User: The target is a peptidase M15A C-terminal domain-containing protein from Phyllobacteriaceae. Where on it does this antibody Fv sit?

Target sequence: MSTATTLATGVMICGLSVASLYANQAPEAHNPRGLQDLTPDFESKLEVAYTKQTDNVTTNCFPAQLGAVLATLHRRFGKRPVVTSGYRPRSGRSMHAKCKAADIRIPGVNPGQIARYARSLDGIGGVGTYCSTGIVHVDVGPRRDWHYCTRMKKVASLRP

Starting antibody: VH: EVQLQQSGAELVKPGASVKLSCTSSGFTFTYSGIQWVKQRPEEGLEWIGRIFPDNGNTKYDPKFQGKATITVDTSSNTAYLQLNSLTSEDTALYYCTRGSAELFFTFAYWGQGTLVTVSA VL: DIQMTQSPASLSASVGETVTITCRASGNIEDHLSWFQQKQGKSPQLLVYSASKLEDGVPSRFSGSGSGTQYSLKINSLQPEDFGTYYCQHGFEGRYTFGGGTKLEIK

The two are predicted to dock like this:
């Protein structure tokens, strides 16, 4: 069973988003490092680093290190990453639920190349690939790697 | 203006320990890592290790594992380098350095250095 | 661990000359390569990052190049303020290693 199938299911749901009433006392909600908490010079440099696939993609709570990962990918590959998913409060224990993860693509760039380079960055956490969509997951949590690729496509095709 | 202010010179005896400090100002303390670099005359620059202040994660060059301990105090915007079991080989200039938002994984800002002299 | 071999160890040159300093990595470092200048009695200063990108405020007579395991710093038309020691440094996979340095002296 691939990790991508697990990621596509309710494991991504953050039930009682502990970011509700009591999680407001969590260090992350208190963390001054969110992109919206940065100085104007720092924030303006990171705002050119990536684009959002839709206006509904939430990236304003990304910690500075995640913003720096995206900016570094932009400089390495010459094109801005497109963030297809950012903060997802109802994604369970996923780093997306903590606003520490981004799902991306870079137009014209092979997902494997993106993932390999991202793994070379200091402090990178999870790096995952999804062969059917070409999406690459990067985060700044604990180190974890996964590949949802060709041998597992048949399981994913049972969904529709 | 970003500044990294390091503590003053240290004269210590072999076998002792020393704790050096590096205080950041001019940007949010937790938004980039803090690195420590050793410079001996004729030996060039050696990376000791780094800490990410937001989560406390450290990484050390194997040569300094057990010799060096890097910590932070986010309430005072200060990083520390503790060196244990000092010998004459530890006599050196010690720098702290940090990345910037744009150059997060680089050594963009440097402190002035702290001279540690280990002498009997 | 990826080692950095920097050459030459020392170099004498005159104002107006062009010099090249090289670094070889023992494995592919994916352009995670920086160049630093250190003047006597001063802290190192970043010149080049990501192999070829100039830090803000660095004169255009400096240029970095290379990829994979081979990297170079070129200084065109040396000025009096360019003399000092130069270091390469990689940051591949969160491990940071400096080259041995190149002392650039006035001929």
């Amino acid at each position: 069973m691939s990790t991508a199938t697990t990621l596509a299911t309710g494991v991504m749901i953050c039930g009682l988003s502990v970011a509700s009433l009591y999680a407001n006392q969590a260090p992350e909600a208190h963390n001054p490092r969110g992109l919206q908490d940065l100085t104007p010079d720092f924030e303006s440099k990171l705002e050119v680093a990536y684009t959002k696939q839709t206006d509904n993609v939430t990236t304003n709570c990304f910690p500075a290190q995640l913003g720096a990962v995206l900016a570094t990918l932009h400089r390495r590959f010459g094109k801005r990453p497109v963030v297809t998913s950012g903060y997802r409060p109802r994604s369970g224990r996923s780093m997306h639920a903590k606003c520490k993860a981004a799902d991306i693509r870079i137009p014209g760039v092979n997902p494997g190349q993106i993932a390999r380079y991202a793994r070379s960055l200091d402090g990178i956490g999870g790096v995952g690939t999804y062969c059917s969509t070409g999406i690459v997951h990067v985060d700044v949590g604990p180190r974890r790697d996964w590949h949802y690729c060709t041998r597992m496509k048949k399981v994913a095709s049972l969904r529709p | 203006e970003v500044q990294l202010q390091q503590s003053g010179a240290e004269l210590v005896k072999p076998g002792a320990s020393v704790k050096l400090s590096c205080t950041s100002s001019g940007f949010t303390f937790t938004y980039s890592g803090i690195q420590w670099v050793k410079q001996r005359p004729e030996e060039g620059l050696e990376w000791i290790g780094r800490i990410f202040p937001d989560n406390g994660n450290t990484k050390y060059d194997p040569k300094f594992q057990g010799k060096a301990t890097i910590t932070v105090d986010t309430s005072s915007n200060t990083a520390y380098l503790q060196l244990n079991s000092l010998t004459s080989e530890d006599t050196a200039l010690y720098y702290c350095t940090r990345g910037s938002a744009e150059l997060f994984f680089t050594f963009a800002y440097w402190g002035q250095g702290t001279l540690v002299t280990v002498s009997a | 661990d990826i080692q950095m071999t920097q050459s030459p160890a020392s170099l004498s040159a005159s104002v107006g000359e062009t010099v090249t300093i090289t670094c070889r990595a023992s494995g592919n470092i994916e352009d995670h390569l920086s160049w630093f200048q250190q003047k006597q009695g001063k802290s190192p200063q970043l010149l080049v990052y990501s192999a070829s990108k100039l830090e803000d405020g660095v004169p255009s007579r400096f240029s970095g190049s290379g990829s994979g395991t081979q990297y170079s710093l070129k200084i065109n038309s040396l000025q009096p303020e360019d003399f000092g020691t130069y270091y390469c440094q990689h940051g591949f996979e969160g491990r940071y290693t400096f080259g041995g340095g190149t002392k650039l002296e006035i001929k």

Reply: It covers helical stretches bearing target Ala68, Arg75 and Ser120, plus a loop carrying Asp122. Numbering is sequential along each chain, with no antibody scheme. All structures and outcomes here are computational predictions, not assay measurements.

User: What happens on changing heavy-chain Phe52 to Tyr?

Reply: This CDR-H2 ring rests against target Gln65, Asp122 and Gly123. Predicted affinity decreases sharply, and no reliable binding mode emerges. The site may have no place for a polar group at the ring's tip.

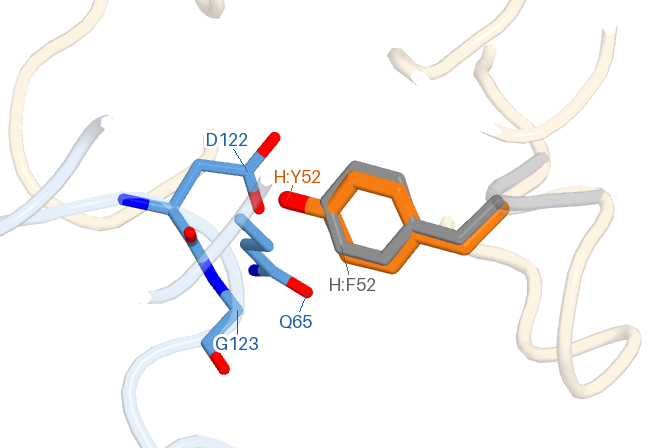
Heavy-chain Phe52 to Tyr, with the old side chain gray, the new one orange, and target Gln65, Asp122 and Gly123 blue. These views use one predicted model apiece and draw its polar contacts as dashes; a bond that most other predictions lack is treated as absent in the text.

User: What about heavy-chain Lys59 to Arg?

Reply: Lys59, in CDR-H2, only grazes target Asp122. The change is predicted to be neutral, so Lys stays. The antibody shifts and Arg forms a salt bridge with Asp122, perhaps adding little because heavy-chain Arg50 already pairs with that charge.

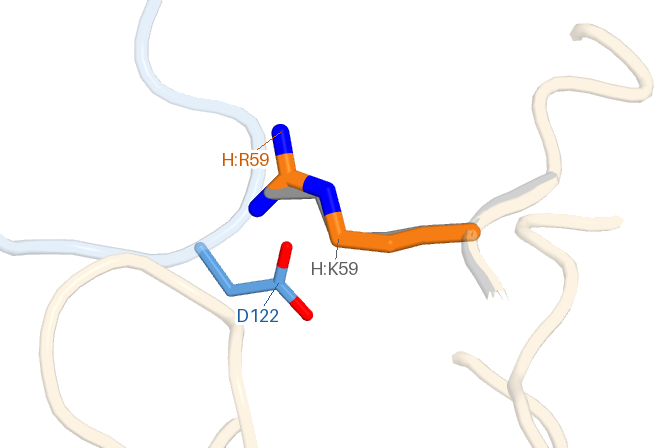
Heavy-chain Lys59 to Arg, beside target Asp122.

User: And heavy-chain Phe52 to Lys?

Reply: This removes the ring lying against target Gln65, Asp122 and Gly123. It is predicted to be strongly deleterious, leaving the antibody's placement uncertain. Together with the Tyr result, this suggests that nonpolar packing matters here, despite the nearby acid.

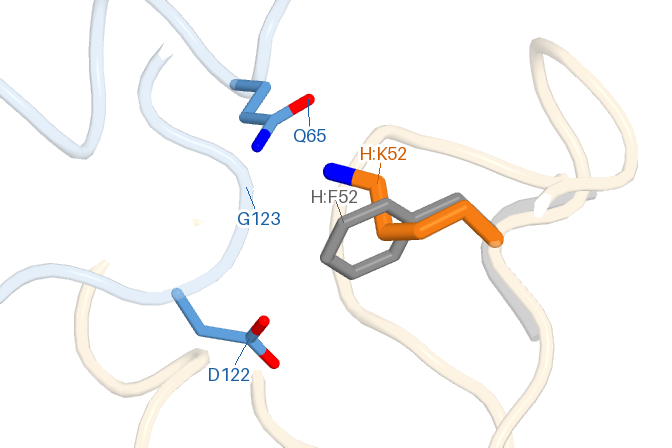
Heavy-chain Phe52 to Lys, with target Gln65, Asp122 and Gly123.

User: How does heavy-chain Tyr31 to Asp fare?

Reply: Tyr31, in CDR-H1, contacts target Phe42 and Ala64. There is a large decrease in predicted affinity, with no dependable structure. A short, charged side chain probably cannot cover those hydrophobic partners as a ring does.

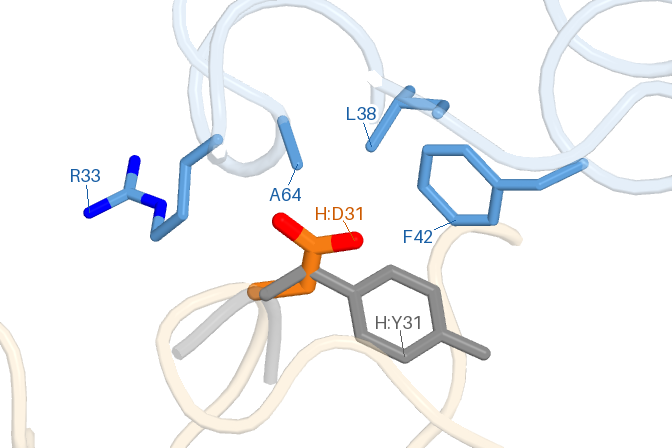
Heavy-chain Tyr31 to Asp, with target Arg33, Leu38, Phe42 and Ala64.

User: What does light-chain Tyr96 to Asp do?

Reply: From CDR-L3, Tyr96 leans on target Asp122 and hydrogen-bonds to it. Predicted affinity falls steeply. The new contacts are uncertain, but Asp would likely sacrifice that bond and bring two negative charges together.

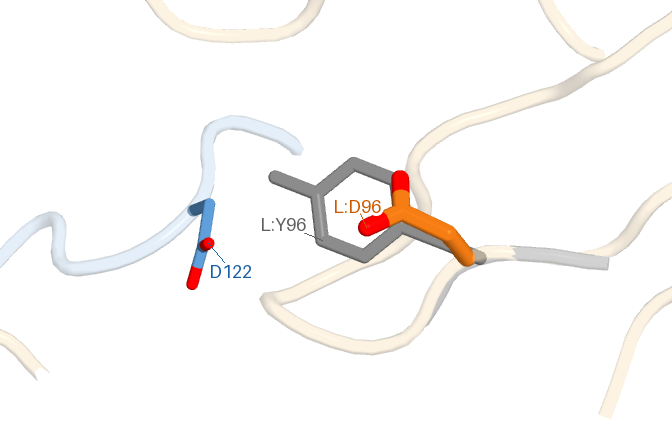
Light-chain Tyr96 to Asp, beside target Asp122.

User: And light-chain Gly94 to Thr?

Reply: This CDR-L3 glycine lightly brushes target Ser120 and Asp122. The change is predicted to be highly deleterious and gives no convincing complex. A branched side chain may crowd the loop or disfavor a backbone shape that glycine allows.

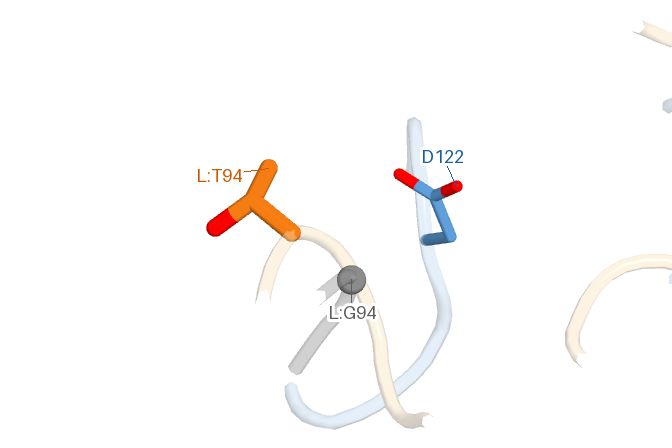
Light-chain Gly94 to Thr, near target Asp122.

User: What about heavy-chain Tyr31 to Glu?

Reply: The ring against target Phe42 and Ala64 is again replaced. Predicted affinity decreases greatly, and the binding mode is unresolved. Glu's longer reach offers no rescue compared with Asp, consistent with this patch preferring a ring to an acid.

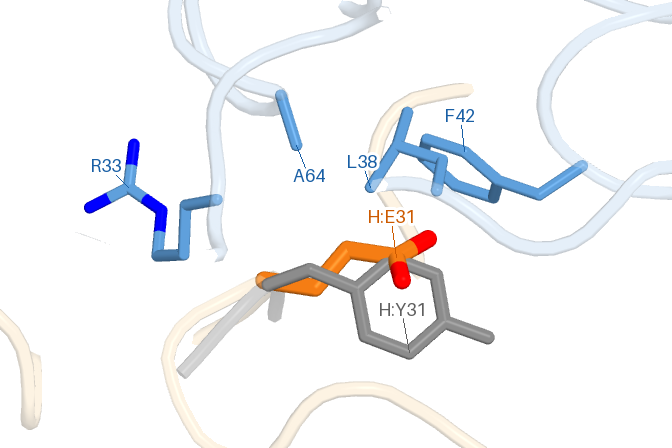
Heavy-chain Tyr31 to Glu, with target Arg33, Leu38, Phe42 and Ala64.

User: How does the round with heavy-chain Ser100 to Asp go?

Reply: Ser100, in CDR-H3, makes only glancing contact with target Phe42. Asp is predicted to be deleterious, though less severely than at heavy-chain position 31. No trustworthy arrangement results, and such a slight original contact does not explain the loss.

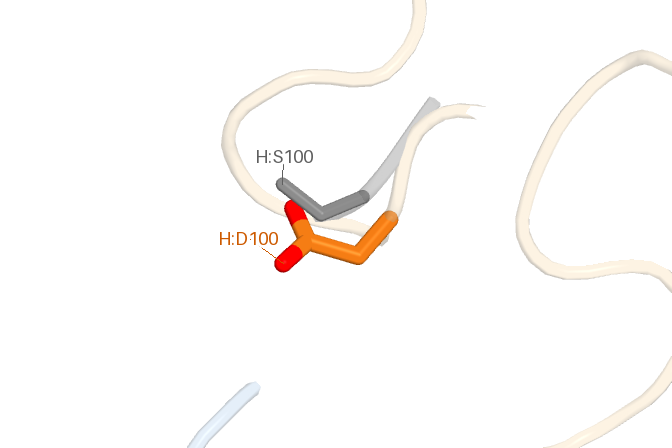
Heavy-chain Ser100 to Asp, with no target residue near enough to draw.

User: What follows from light-chain Glu93 to Phe?

Reply: Glu93, in CDR-L3, sits against target Ser120, and their backbones share a hydrogen bond. Predicted affinity drops markedly, with no clear placement for the antibody. A backbone bond needs no particular side chain, so the ring may be disturbing the surrounding fit.

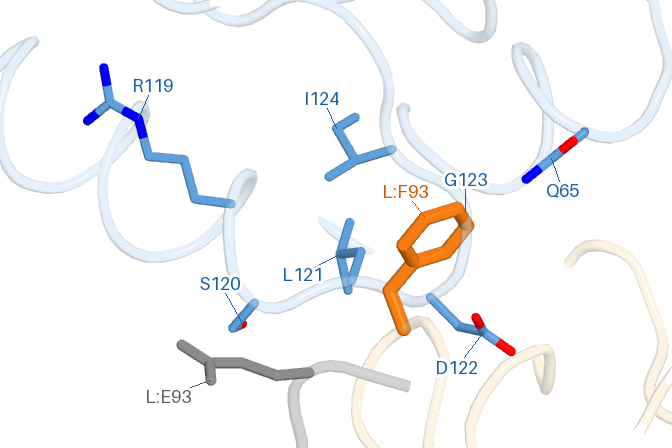
Light-chain Glu93 to Phe, with target Gln65 and Arg119 through Ile124.

User: And light-chain Glu30 to Leu?

Reply: Glu30, in CDR-L1, scarcely reaches target Arg76 and Tyr117. The change is predicted to be beneficial and enters the working design. The antibody repositions, and Leu nestles against target Arg116 and Tyr117. It probably suits the aromatic ring and arginine's hydrocarbon stem better than a loosely engaged acid does.

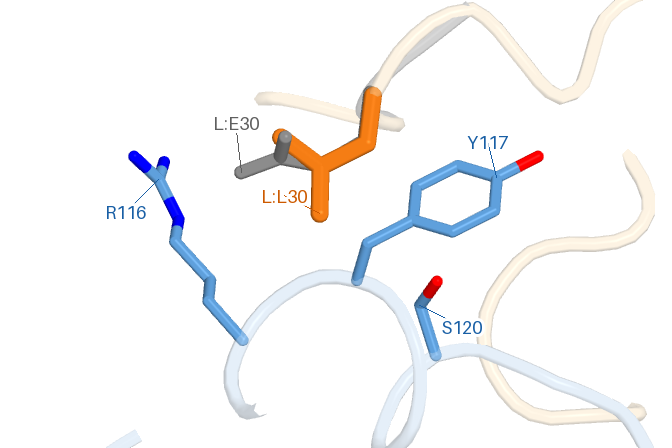
Light-chain Glu30 to Leu, with target Arg116, Tyr117 and Ser120.

User: On that background, what about light-chain Phe92 to Tyr?

Reply: This CDR-L3 ring lies against target Ser120. Predicted affinity is essentially unchanged, so Phe stays. Tyr keeps the same contact as the antibody shifts, and its hydroxyl appears to find no new partner.

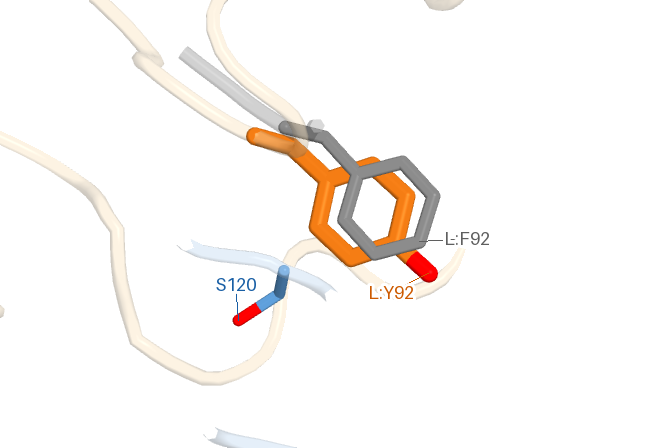
Light-chain Phe92 to Tyr, beside target Ser120.

User: What does light-chain Glu93 to Trp do?

Reply: Glu93 still touches target Ser120 and bonds to its backbone. Trp is predicted to be strongly deleterious relative to the working design. Its contacts cannot be assigned reliably, but as with Phe, a bulky ring may be hard to accommodate.

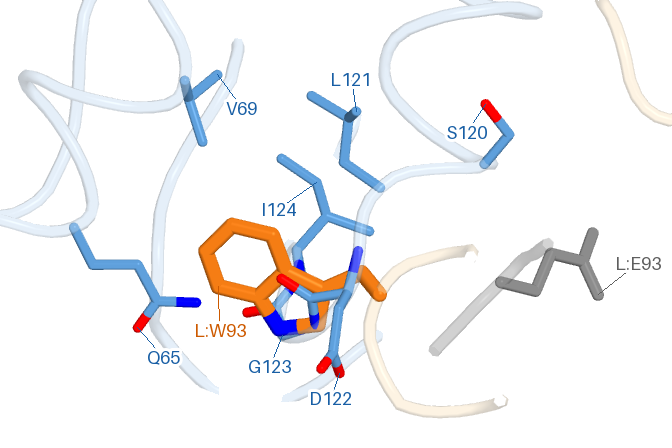
Light-chain Glu93 to Trp, with target Gln65, Val69 and Ser120 through Ile124.

User: How about heavy-chain Phe104 to Pro?

Reply: Phe104, in CDR-H3, presses against target Gln65 and Ala68. Predicted affinity increases, and Pro joins light-chain Leu30 in the working design.

Pro keeps the Ala68 contact while the antibody settles differently. Heavy-chain Asp54 now meets target Ala64 and hydrogen-bonds to the backbones of Ala64 and Gln65. Meanwhile, heavy-chain Tyr31 and Ala101 lose their packing with target Phe42, as does heavy-chain Glu102 with target Lys45. The smaller, more rigid proline may permit a seating in which the new bonds outweigh those losses.

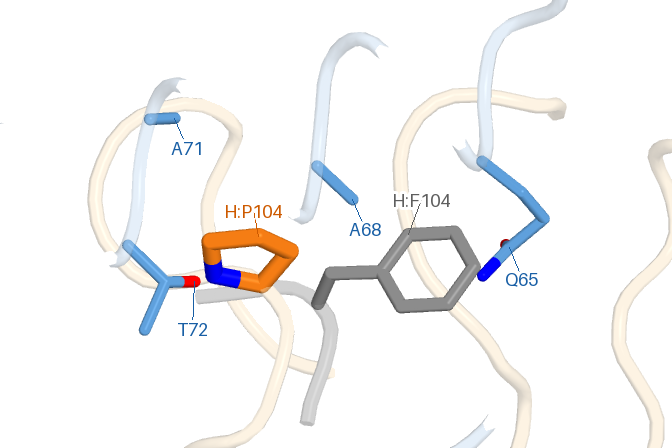
Heavy-chain Phe104 to Pro, with target Gln65, Ala68, Ala71 and Thr72.

User: And light-chain Glu93 to Tyr?

Reply: Glu93 enters this round with its packing and backbone bond to target Ser120 intact. Predicted affinity decreases, so Glu stays, though the loss is smaller than with Phe or Trp on earlier backgrounds.

In a shifted complex, Tyr keeps both interactions and also touches target Arg119, while heavy-chain Lys59 gains a salt bridge to target Asp122. These contacts do not explain the decrease. All three aromatics add bulk and remove a negative charge, and either could matter.

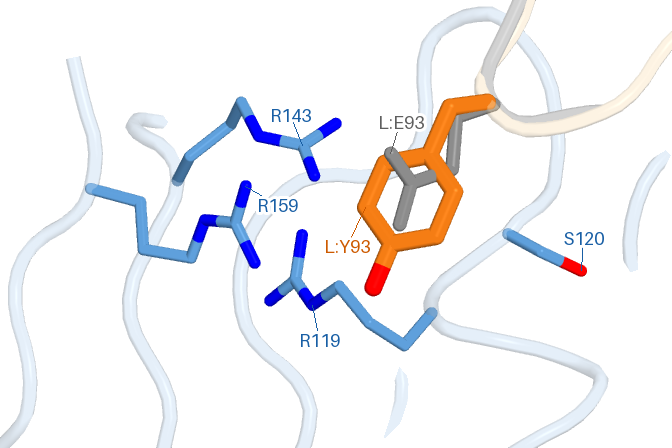
Light-chain Glu93 to Tyr, with target Arg119, Ser120, Arg143 and Arg159.

User: Which design comes out best overall?

Reply: The one combining light-chain Glu30 to Leu with heavy-chain Phe104 to Pro. Its predicted affinity is far above the starting antibody's, and its interface is modelled with confidence.

Final antibody: VH: EVQLQQSGAELVKPGASVKLSCTSSGFTFTYSGIQWVKQRPEEGLEWIGRIFPDNGNTKYDPKFQGKATITVDTSSNTAYLQLNSLTSEDTALYYCTRGSAELPFTFAYWGQGTLVTVSA VL: DIQMTQSPASLSASVGETVTITCRASGNILDHLSWFQQKQGKSPQLLVYSASKLEDGVPSRFSGSGSGTQYSLKINSLQPEDFGTYYCQHGFEGRYTFGGGTKLEIK

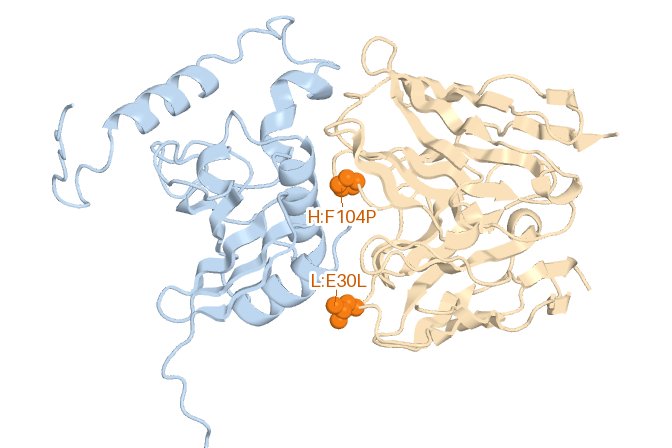
The whole final complex, with the target pale blue, the antibody pale orange, and light-chain Leu30 and heavy-chain Pro104 as orange spheres.

User: So what does this target want from a binder?

Reply: The predictions favor surrounding target Asp122 with a positive charge from heavy-chain Arg50, a hydrogen bond from light-chain Tyr96, and nonpolar rings from heavy-chain Phe52 and Phe105. Target Ser120 takes hydrogen bonds from light-chain His32 and the backbone of light-chain Glu93, with either Phe or Tyr alongside at light-chain position 92.

Along the helices, they favor compact heavy-chain Pro104 against target Ala68, heavy-chain Phe105 across target Ala68 and Thr72, and heavy-chain Asp54 bonding to the target backbone at Ala64 and Gln65. Hydrophobic light-chain Leu30 rests on target Arg116, while acidic light-chain Asp31 pairs with target Arg76. Several of these roles rest on modelled contacts alone, since the positions are never varied.

In the heavy chain, the predictions argue against Tyr or Lys at 52 and, at least in the starting arrangement, acids at 31 or Asp at 100. In the light chain, they disfavor aromatics at 93, Thr in place of Gly94, and Asp at 96, next to the target's own Asp122.